# Changing a nanobody against co-chaperonin GroES

The target was the co-chaperonin GroES from an uncultured virus.

Target sequence: MSQIKFQPLRDWVVFNIPNIEKTDSGIIVPDQAKPSMTSNIVEVLAAGPDCKMVKEGDTVLVHPESPALVINVHSKEYACVNEFQVVGIVE

Starting nanobody, numbered sequentially along the chain: QVQLQESGGGLVQAGGSLRLSCAASERSFSAYNMGWFRQAPGREREFLAQISSDGSTTYYAESVKDRTTISRDNAKNTVYLEMNNLNADDTGIYFCAARLLFGGPRPEAYTYWGQGTQVTVSS

A model of the two together, with the target as the first chain:
Amino acid sequence: MSQIKFQPLRDWVVFNIPNIEKTDSGIIVPDQAKPSMTSNIVEVLAAGPDCKMVKEGDTVLVHPESPALVINVHSKEYACVNEFQVVGIVE
Amino acid sequence: QVQLQESGGGLVQAGGSLRLSCAASERSFSAYNMGWFRQAPGREREFLAQISSDGSTTYYAESVKDRTTISRDNAKNTVYLEMNNLNADDTGIYFCAARLLFGGPRPEAYTYWGQGTQVTVSS
């Protein structure tokens, strides 16, 4: 469970910065085995109160054309998008 | 917030080569996918090339793919554009841009943009 001390407003959805050095919840992948960084499937760390479907803990596919916003909270960087930029919840 | 600064522009002779650099001010540069665009006078901003954050995946506009290379050096927080066999149609302002998500090269997907550097090709 990844809980951040940050409550997004409206329909903001917050997730970790996608990054090549970690897959499968923090496993470091060797260079020759690194997956493509084109995957837009992320775990939701926090969701605003106006989100209708997306919740904290969901795994979601974010639309690749989304201009994700970077925020810095308690010296950690996160990414966020609005819920309408989420294509779906991955089960 | 990422600040991007292009360099390497200026006057270039037709048939010559262009080598641009784009330096990022943030240590999180390695998380960003990077792109290059240009804008000629009176035209819309045109996509040229995009590179994934780890450098493993590149995508080029069809019109320039045979003479263009995008690369990056994450240790130096820098992305590069090389273009050969320049002609007058290559004159314009060249921009680097950054995005967190990788996908189609629409300008709207890029969150941060440099100020641009002028490239002028003399005939």

Nothing here was measured: every structure and every effect on binding is a computed prediction.

1. The mutant carrying R99Y, F102Q, E108M and Y112L was predicted to bind less tightly than the starting design. All four changes lay in the binder's CDR3 loop. Arg99 had hydrogen-bonded to the backbone of target Pro64, while Phe102 had rested against target Thr38 and bonded through its backbone to target Asn40. Binder Glu108 and Tyr112 had only grazed the surface. The mutant could not be placed reliably on the target, so no single change could be blamed, and the starting design was kept.

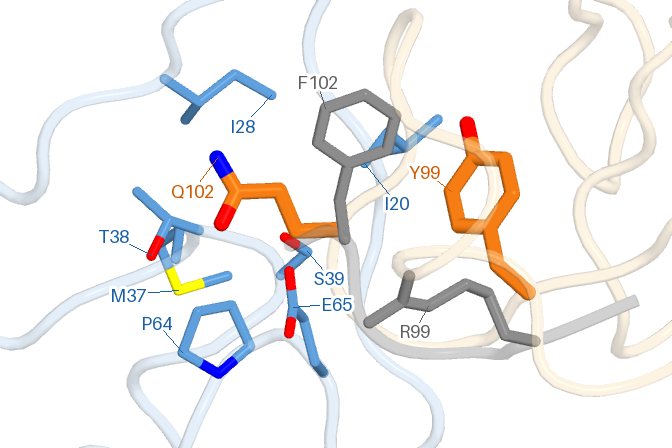
F102Q and R99Y, with old side chains in gray, new ones in orange, and target residues including Thr38, Pro64 and Glu65 in blue. Dashes in these pictures mark polar contacts in a single prediction; some don't hold up in repeat predictions, and the text doesn't count them.

2. G103M and P105Y probably left the binder holding the target less tightly, according to the prediction. In CDR3, Gly103 had brushed target Pro64 and Glu65, and Pro105 had made no lasting contact. No dependable bound structure emerged. Glycine and proline strongly influence backbone shape, so replacing them may have distorted the loop.

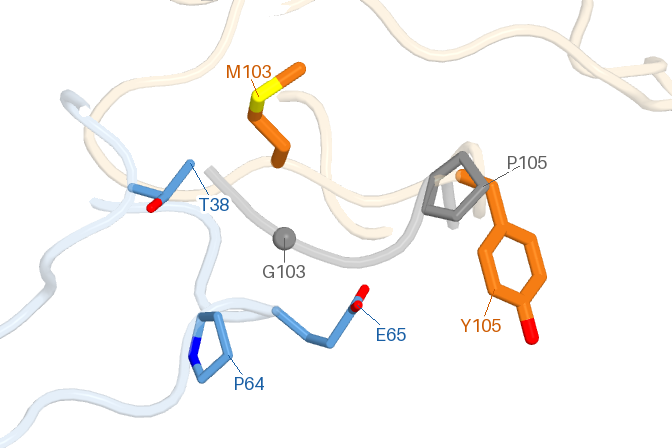
G103M and P105Y, overlaid on the earlier design's pose, near target Thr38, Pro64 and Glu65.

3. The A109D mutant was built from the starting design and was computed to be the weaker binder. Ala109 in CDR3 had sat against target Glu65. The position of the new aspartate remained uncertain, but a plausible inference is that its negative charge was unwelcome beside the target's glutamate.

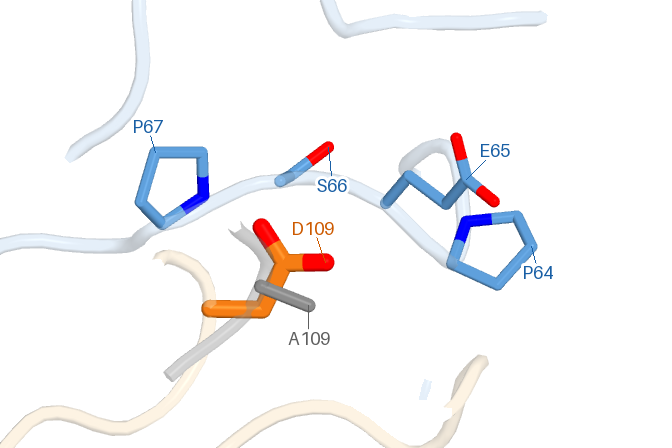
A109D beside target Pro64, Glu65, Ser66 and Pro67.

4. S28W, S53I, R99L and R106E were assessed together, and the binder was predicted to underperform the starting design. Ser28 in CDR1 had hydrogen-bonded to target Glu77, and Ser53 in CDR2 had skimmed target Met37. Binder Arg99 had bonded to target Pro64, and binder Arg106 had lain against target Glu65. The new contacts were unresolved, though lost hydrogen bonds and an acid near Glu65 could both have contributed.

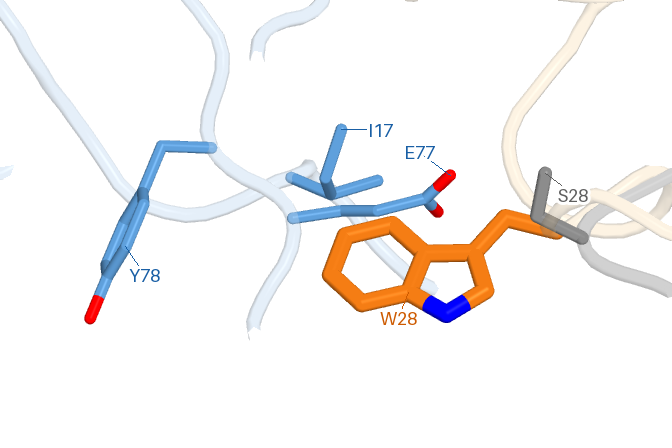
S28W, overlaid on the earlier design's pose, with target Ile17, Glu77 and Tyr78.

5. For L100M with L101Y, the predicted binding outlook was likely negative relative to the start. In CDR3, Leu100 had covered a nonpolar patch of target Ile17, Ala68 and Val70, and Leu101 had nestled among target Asn40, Val62, Pro64, Ser66 and Ala68. The mutant had no trustworthy placement. Methionine's flexibility or tyrosine's hydroxyl may have suited these surfaces poorly, but the two effects could not be separated.

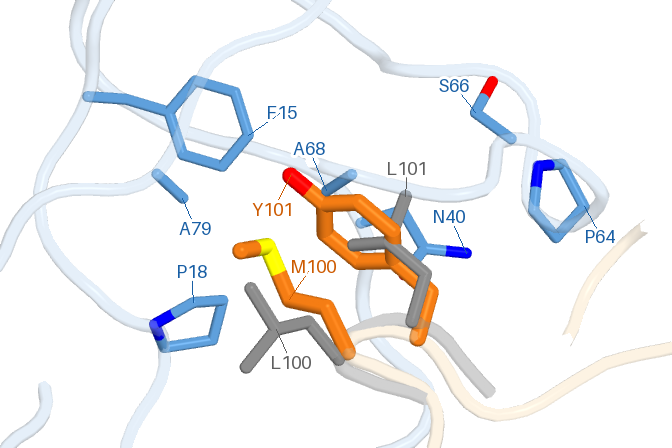
L101Y and L100M, overlaid on the earlier design's pose, with target Phe15, Pro18, Asn40, Pro64 and Ala68.

6. Incorporating L101Q, F102V, E108Y and T111V into the starting design was expected to reduce affinity. These CDR3 changes put a polar amide into Leu101's partly nonpolar niche and shrank the side chain that had met target Thr38. They also removed the hydroxyl of binder Thr111, which had bonded to the backbone of target Ala68. Binder Glu108 had been peripheral. With no reliable model of the complex, the cause stayed open.

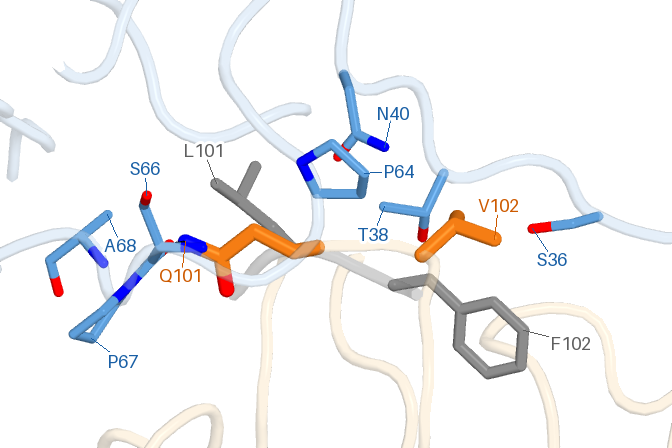
L101Q and F102V with target Thr38, Asn40, Pro64, Ser66 and Ala68.

7. The complex between the target and the Y112F mutant was predicted to be about as tight as the starting one. Tyr112 in CDR3 had only grazed target Val70, whereas phenylalanine settled against it. Binder Gln1 gained a backbone hydrogen bond to target Glu77, but binder Leu100 lost its contact with target Ala68. Gains and losses may have cancelled, and the change was not kept.

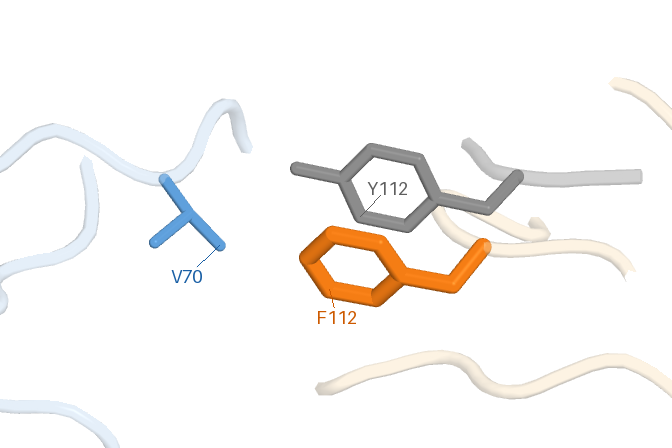
Y112F beside target Val70.

8. L101F probably left the binder holding the target more tightly than the start, by the computed result. Like leucine, this CDR3 phenylalanine met target Asn40, Val62 and Pro64, but it reached target Phe15 and Ser39 in place of Ser66 and Ala68. A larger nonpolar ring may have filled the niche better. Binder Arg99 also gained a salt bridge to target Glu65, although binder Phe102 lost its hold on target Thr38 and Asn40, and binder Arg106 no longer leaned on Glu65. This became the best design so far.

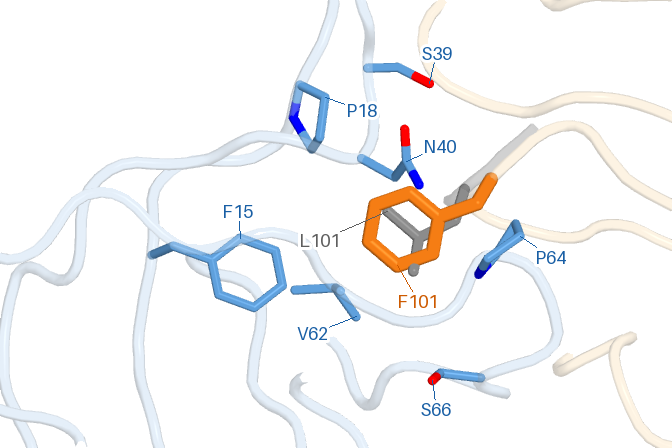
L101F among target Phe15, Ser39, Asn40, Val62 and Pro64.

9. The mutant with R99P, F101I, G103A and G104Y was built from the L101F design and was predicted to be much the weaker binder. It gave up the new aromatic ring and the arginine that had engaged target Pro64 and Glu65. Binder Gly103 had brushed that glutamate, and Gly104 had made a backbone hydrogen bond to it. No clear binding arrangement emerged; adding proline while removing glycines may also have restricted CDR3.

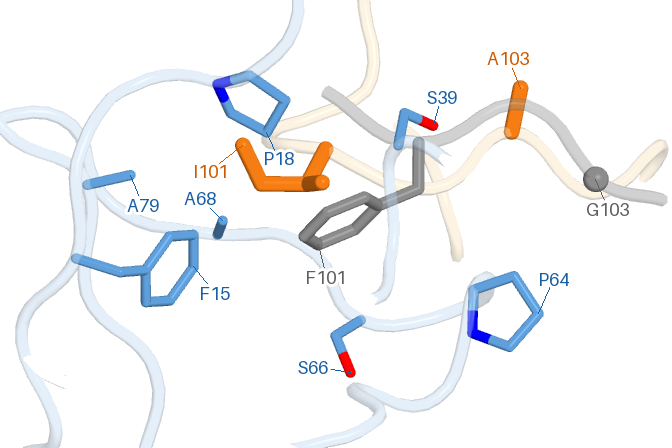
F101I and G103A, overlaid on the earlier design's pose, with target Phe15, Pro18, Ser39 and Pro64.

10. When D54L and L100Q were assessed, the binder was computed to fall far short of the best design so far. Asp54 in CDR2 had scarcely reached target Gln32, while Leu100 in CDR3 had pressed on target Ala68. The mutant's contacts could not be established. A polar glutamine on a nonpolar patch was a reasonable suspect, though it was not tested alone.

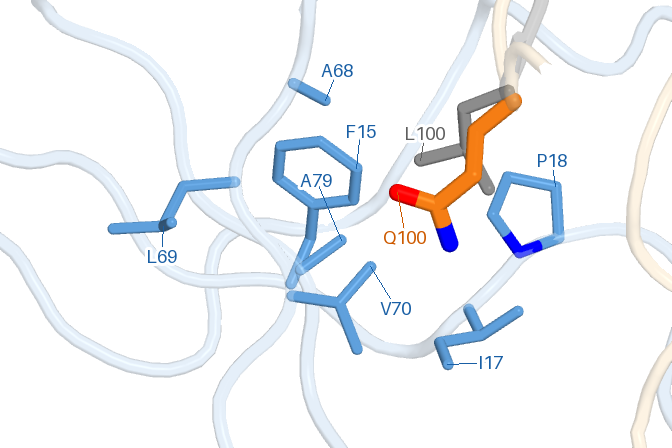
L100Q, overlaid on the earlier design's pose, with target Ile17, Pro18, Ala68 and Val70.

11. For Y32F, F102W, E108R and T111A, the predicted binding outlook was likely positive relative to the L101F design. Phe32 in CDR1 lay against target Val70, which tyrosine had only skimmed. In CDR3, Trp102 rested on target Met37, replacing faint contacts with Ser39 and Pro64. Binder Ala111 traded a hydrogen bond to target Ala68 for contact with target Pro67, and binder Arg108 remained peripheral, near target Glu65 and Pro67. Elsewhere, binder Phe101 reached target Ala68, and the salt bridge to Glu65 passed from binder Arg99 to Arg106 as Gly104 lost its hydrogen bond. Better nonpolar fit and a more favorable charge may both have helped. All four changes were carried forward.

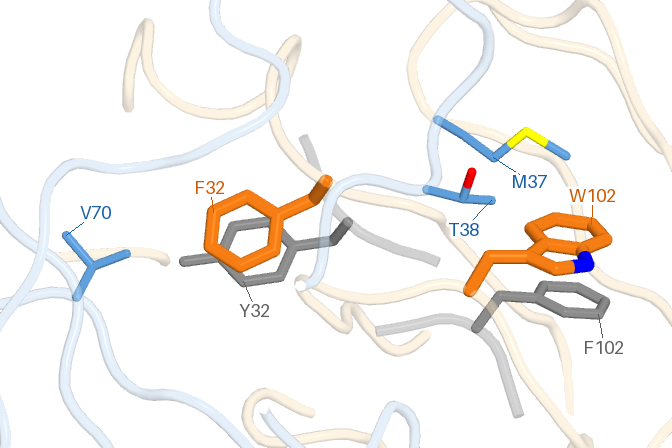
F102W and Y32F with target Met37, Thr38 and Val70.

12. Incorporating W102F, R108E, A109G and A111N into the best design so far was expected to reduce affinity sharply. The first two changes reversed recent ones, shrinking the ring at target Met37 and returning an acid to the vicinity of target Glu65. The others replaced CDR3 alanines that had fitted against target Glu65 and Pro67. The complex could not be modelled with confidence, so any of these might have mattered.

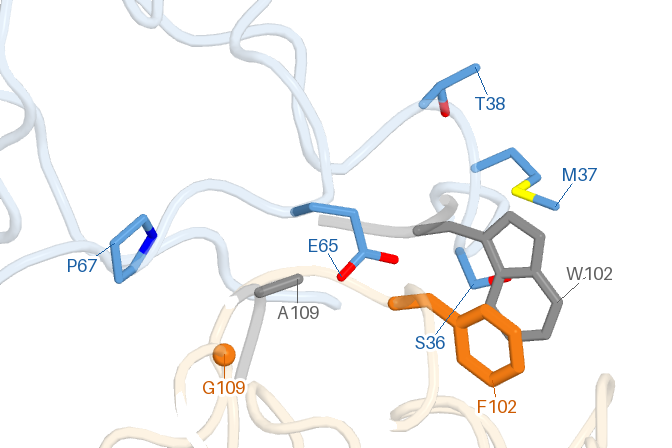
W102F and A109G with target Ser36, Met37, Thr38, Glu65 and Pro67.

13. The complex with the L100Q and R106Q mutant was predicted to be far less tight than that of the best design so far. Binder Leu100 had contacted target Pro18 and Ala68 and made a backbone hydrogen bond to target Asn19; glutamine kept only Ala68. Binder Arg106 had formed a salt bridge with target Glu65, whereas Gln106 found no steady partner. The binder shifted, bringing its Ala31 against target Ile17 and its Tyr59 against target Pro35. Such new contacts apparently did not offset the lost packing and charge pairing.

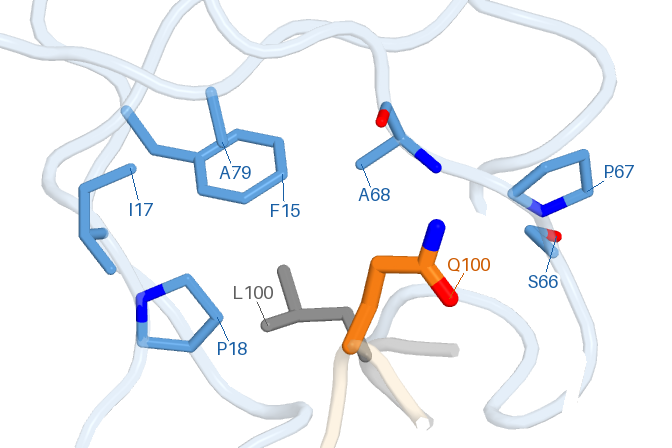
L100Q with target Phe15, Ile17, Pro18 and Ala68.

14. D54Y, W102Q, A111T and Y112L probably left the binder, as modelled, holding on far less tightly than the best design so far. Binder Tyr112 had by now rested on target Leu69 and hydrogen-bonded to the backbone of target Val70; leucine made no lasting contact. The binder shifted: its Tyr54 met target Ile28, its Gln102 met target Ser36 rather than Met37, and its Thr111 stayed on target Pro67. Losing the CDR3 aromatic side chains at 102 and 112 may have been the main cost.

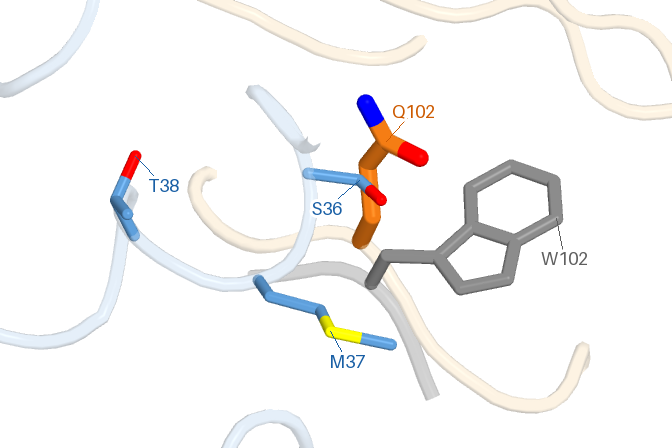
W102Q with target Ser36, Met37 and Thr38.

15. The L100I and G104R mutant was built from the best design so far and was predicted to be the stronger binder. In CDR3, Ile100 preserved the nonpolar contacts with target Pro18 and Ala68, though not the backbone bond to target Asn19. Binder Gly104 had only brushed target Glu65, but arginine formed a salt bridge with it. Binder Trp102 lost contact with target Met37. The added charge pair was a plausible explanation, although neither change was tested alone. Both were kept.

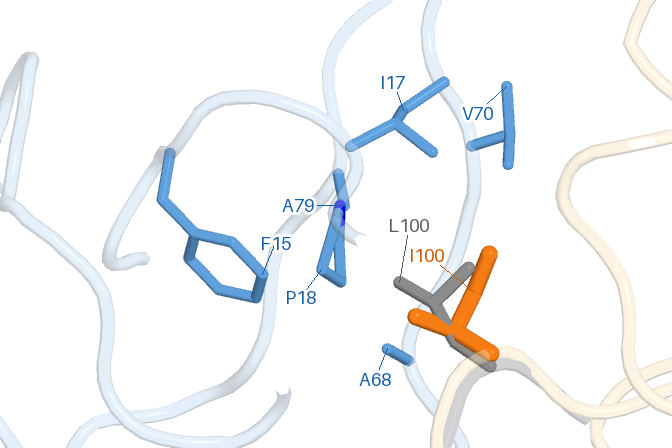
L100I with target Ile17, Pro18, Ala68 and Val70.

16. S53F and R99E were assessed, and the binder was predicted to underperform the best design so far by a wide margin. Ser53 in CDR2 had lightly touched target Asn19, and Arg99 in CDR3 had bonded to the backbone of target Pro64. No reliable placement was found. Glutamate could not donate that hydrogen bond and may have repelled target Glu65, while the bulky phenylalanine may also have interfered.

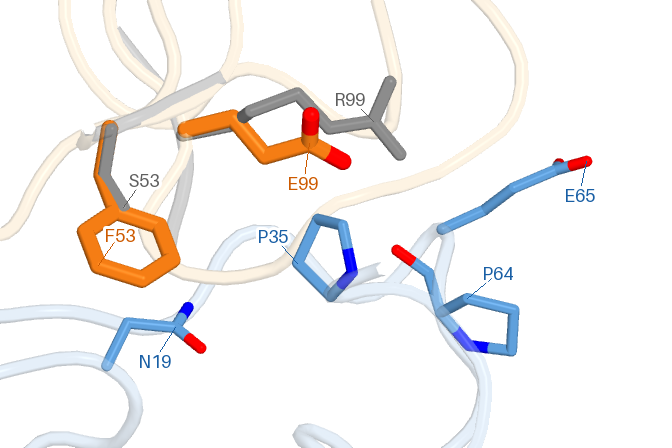
S53F and R99E, overlaid on the earlier design's pose, with target Asn19, Pro35, Pro64 and Glu65.

The best design overall was mutant 15, carrying Y32F, L100I, L101F, F102W, G104R, E108R and T111A. It was predicted to bind far better than the start, and its interface was modelled with confidence.

Final sequence: QVQLQESGGGLVQAGGSLRLSCAASERSFSAFNMGWFRQAPGREREFLAQISSDGSTTYYAESVKDRTTISRDNAKNTVYLEMNNLNADDTGIYFCAARIFWGRPRPRAYAYWGQGTQVTVSS

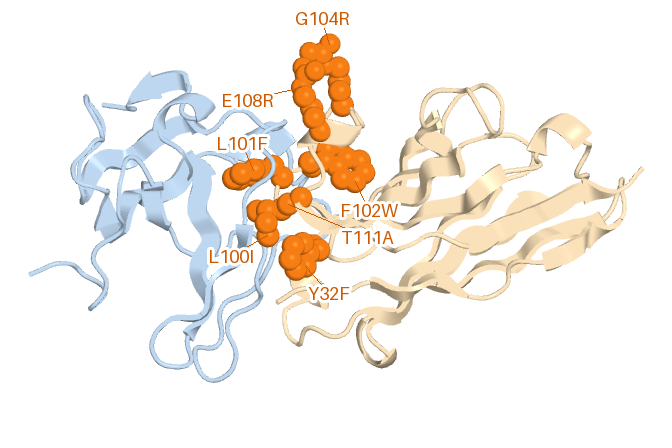
The whole final complex, with the target pale blue, the binder pale orange and side chains that differ from the start as orange spheres.

The predictions favored an interface carried mainly by CDR3, with nonpolar packing beside positive charge. The clearest preference, isolated by a single change, was for phenylalanine at binder position 101, against target Phe15, Val62 and Pro64. Position 100 suited leucine or isoleucine over target Pro18 and Ala68. In the final model, binder arginines at 104, 106 and 108 formed salt bridges with target Glu65, while Arg99 held the backbone of target Pro64.

Around this core, the favored design had small alanines at 109 and 111, Phe32 on target Val70, Trp102 on target Ser36, Tyr112 along target Leu69 and Val70, and Ser28 hydrogen-bonded to target Glu77. The predictions disfavored acids near target Glu65, most directly at binder position 109. They also went against mutants that replaced Arg99 or Arg106 or put glutamine at 100, 101 or 102, although those changes always came with others.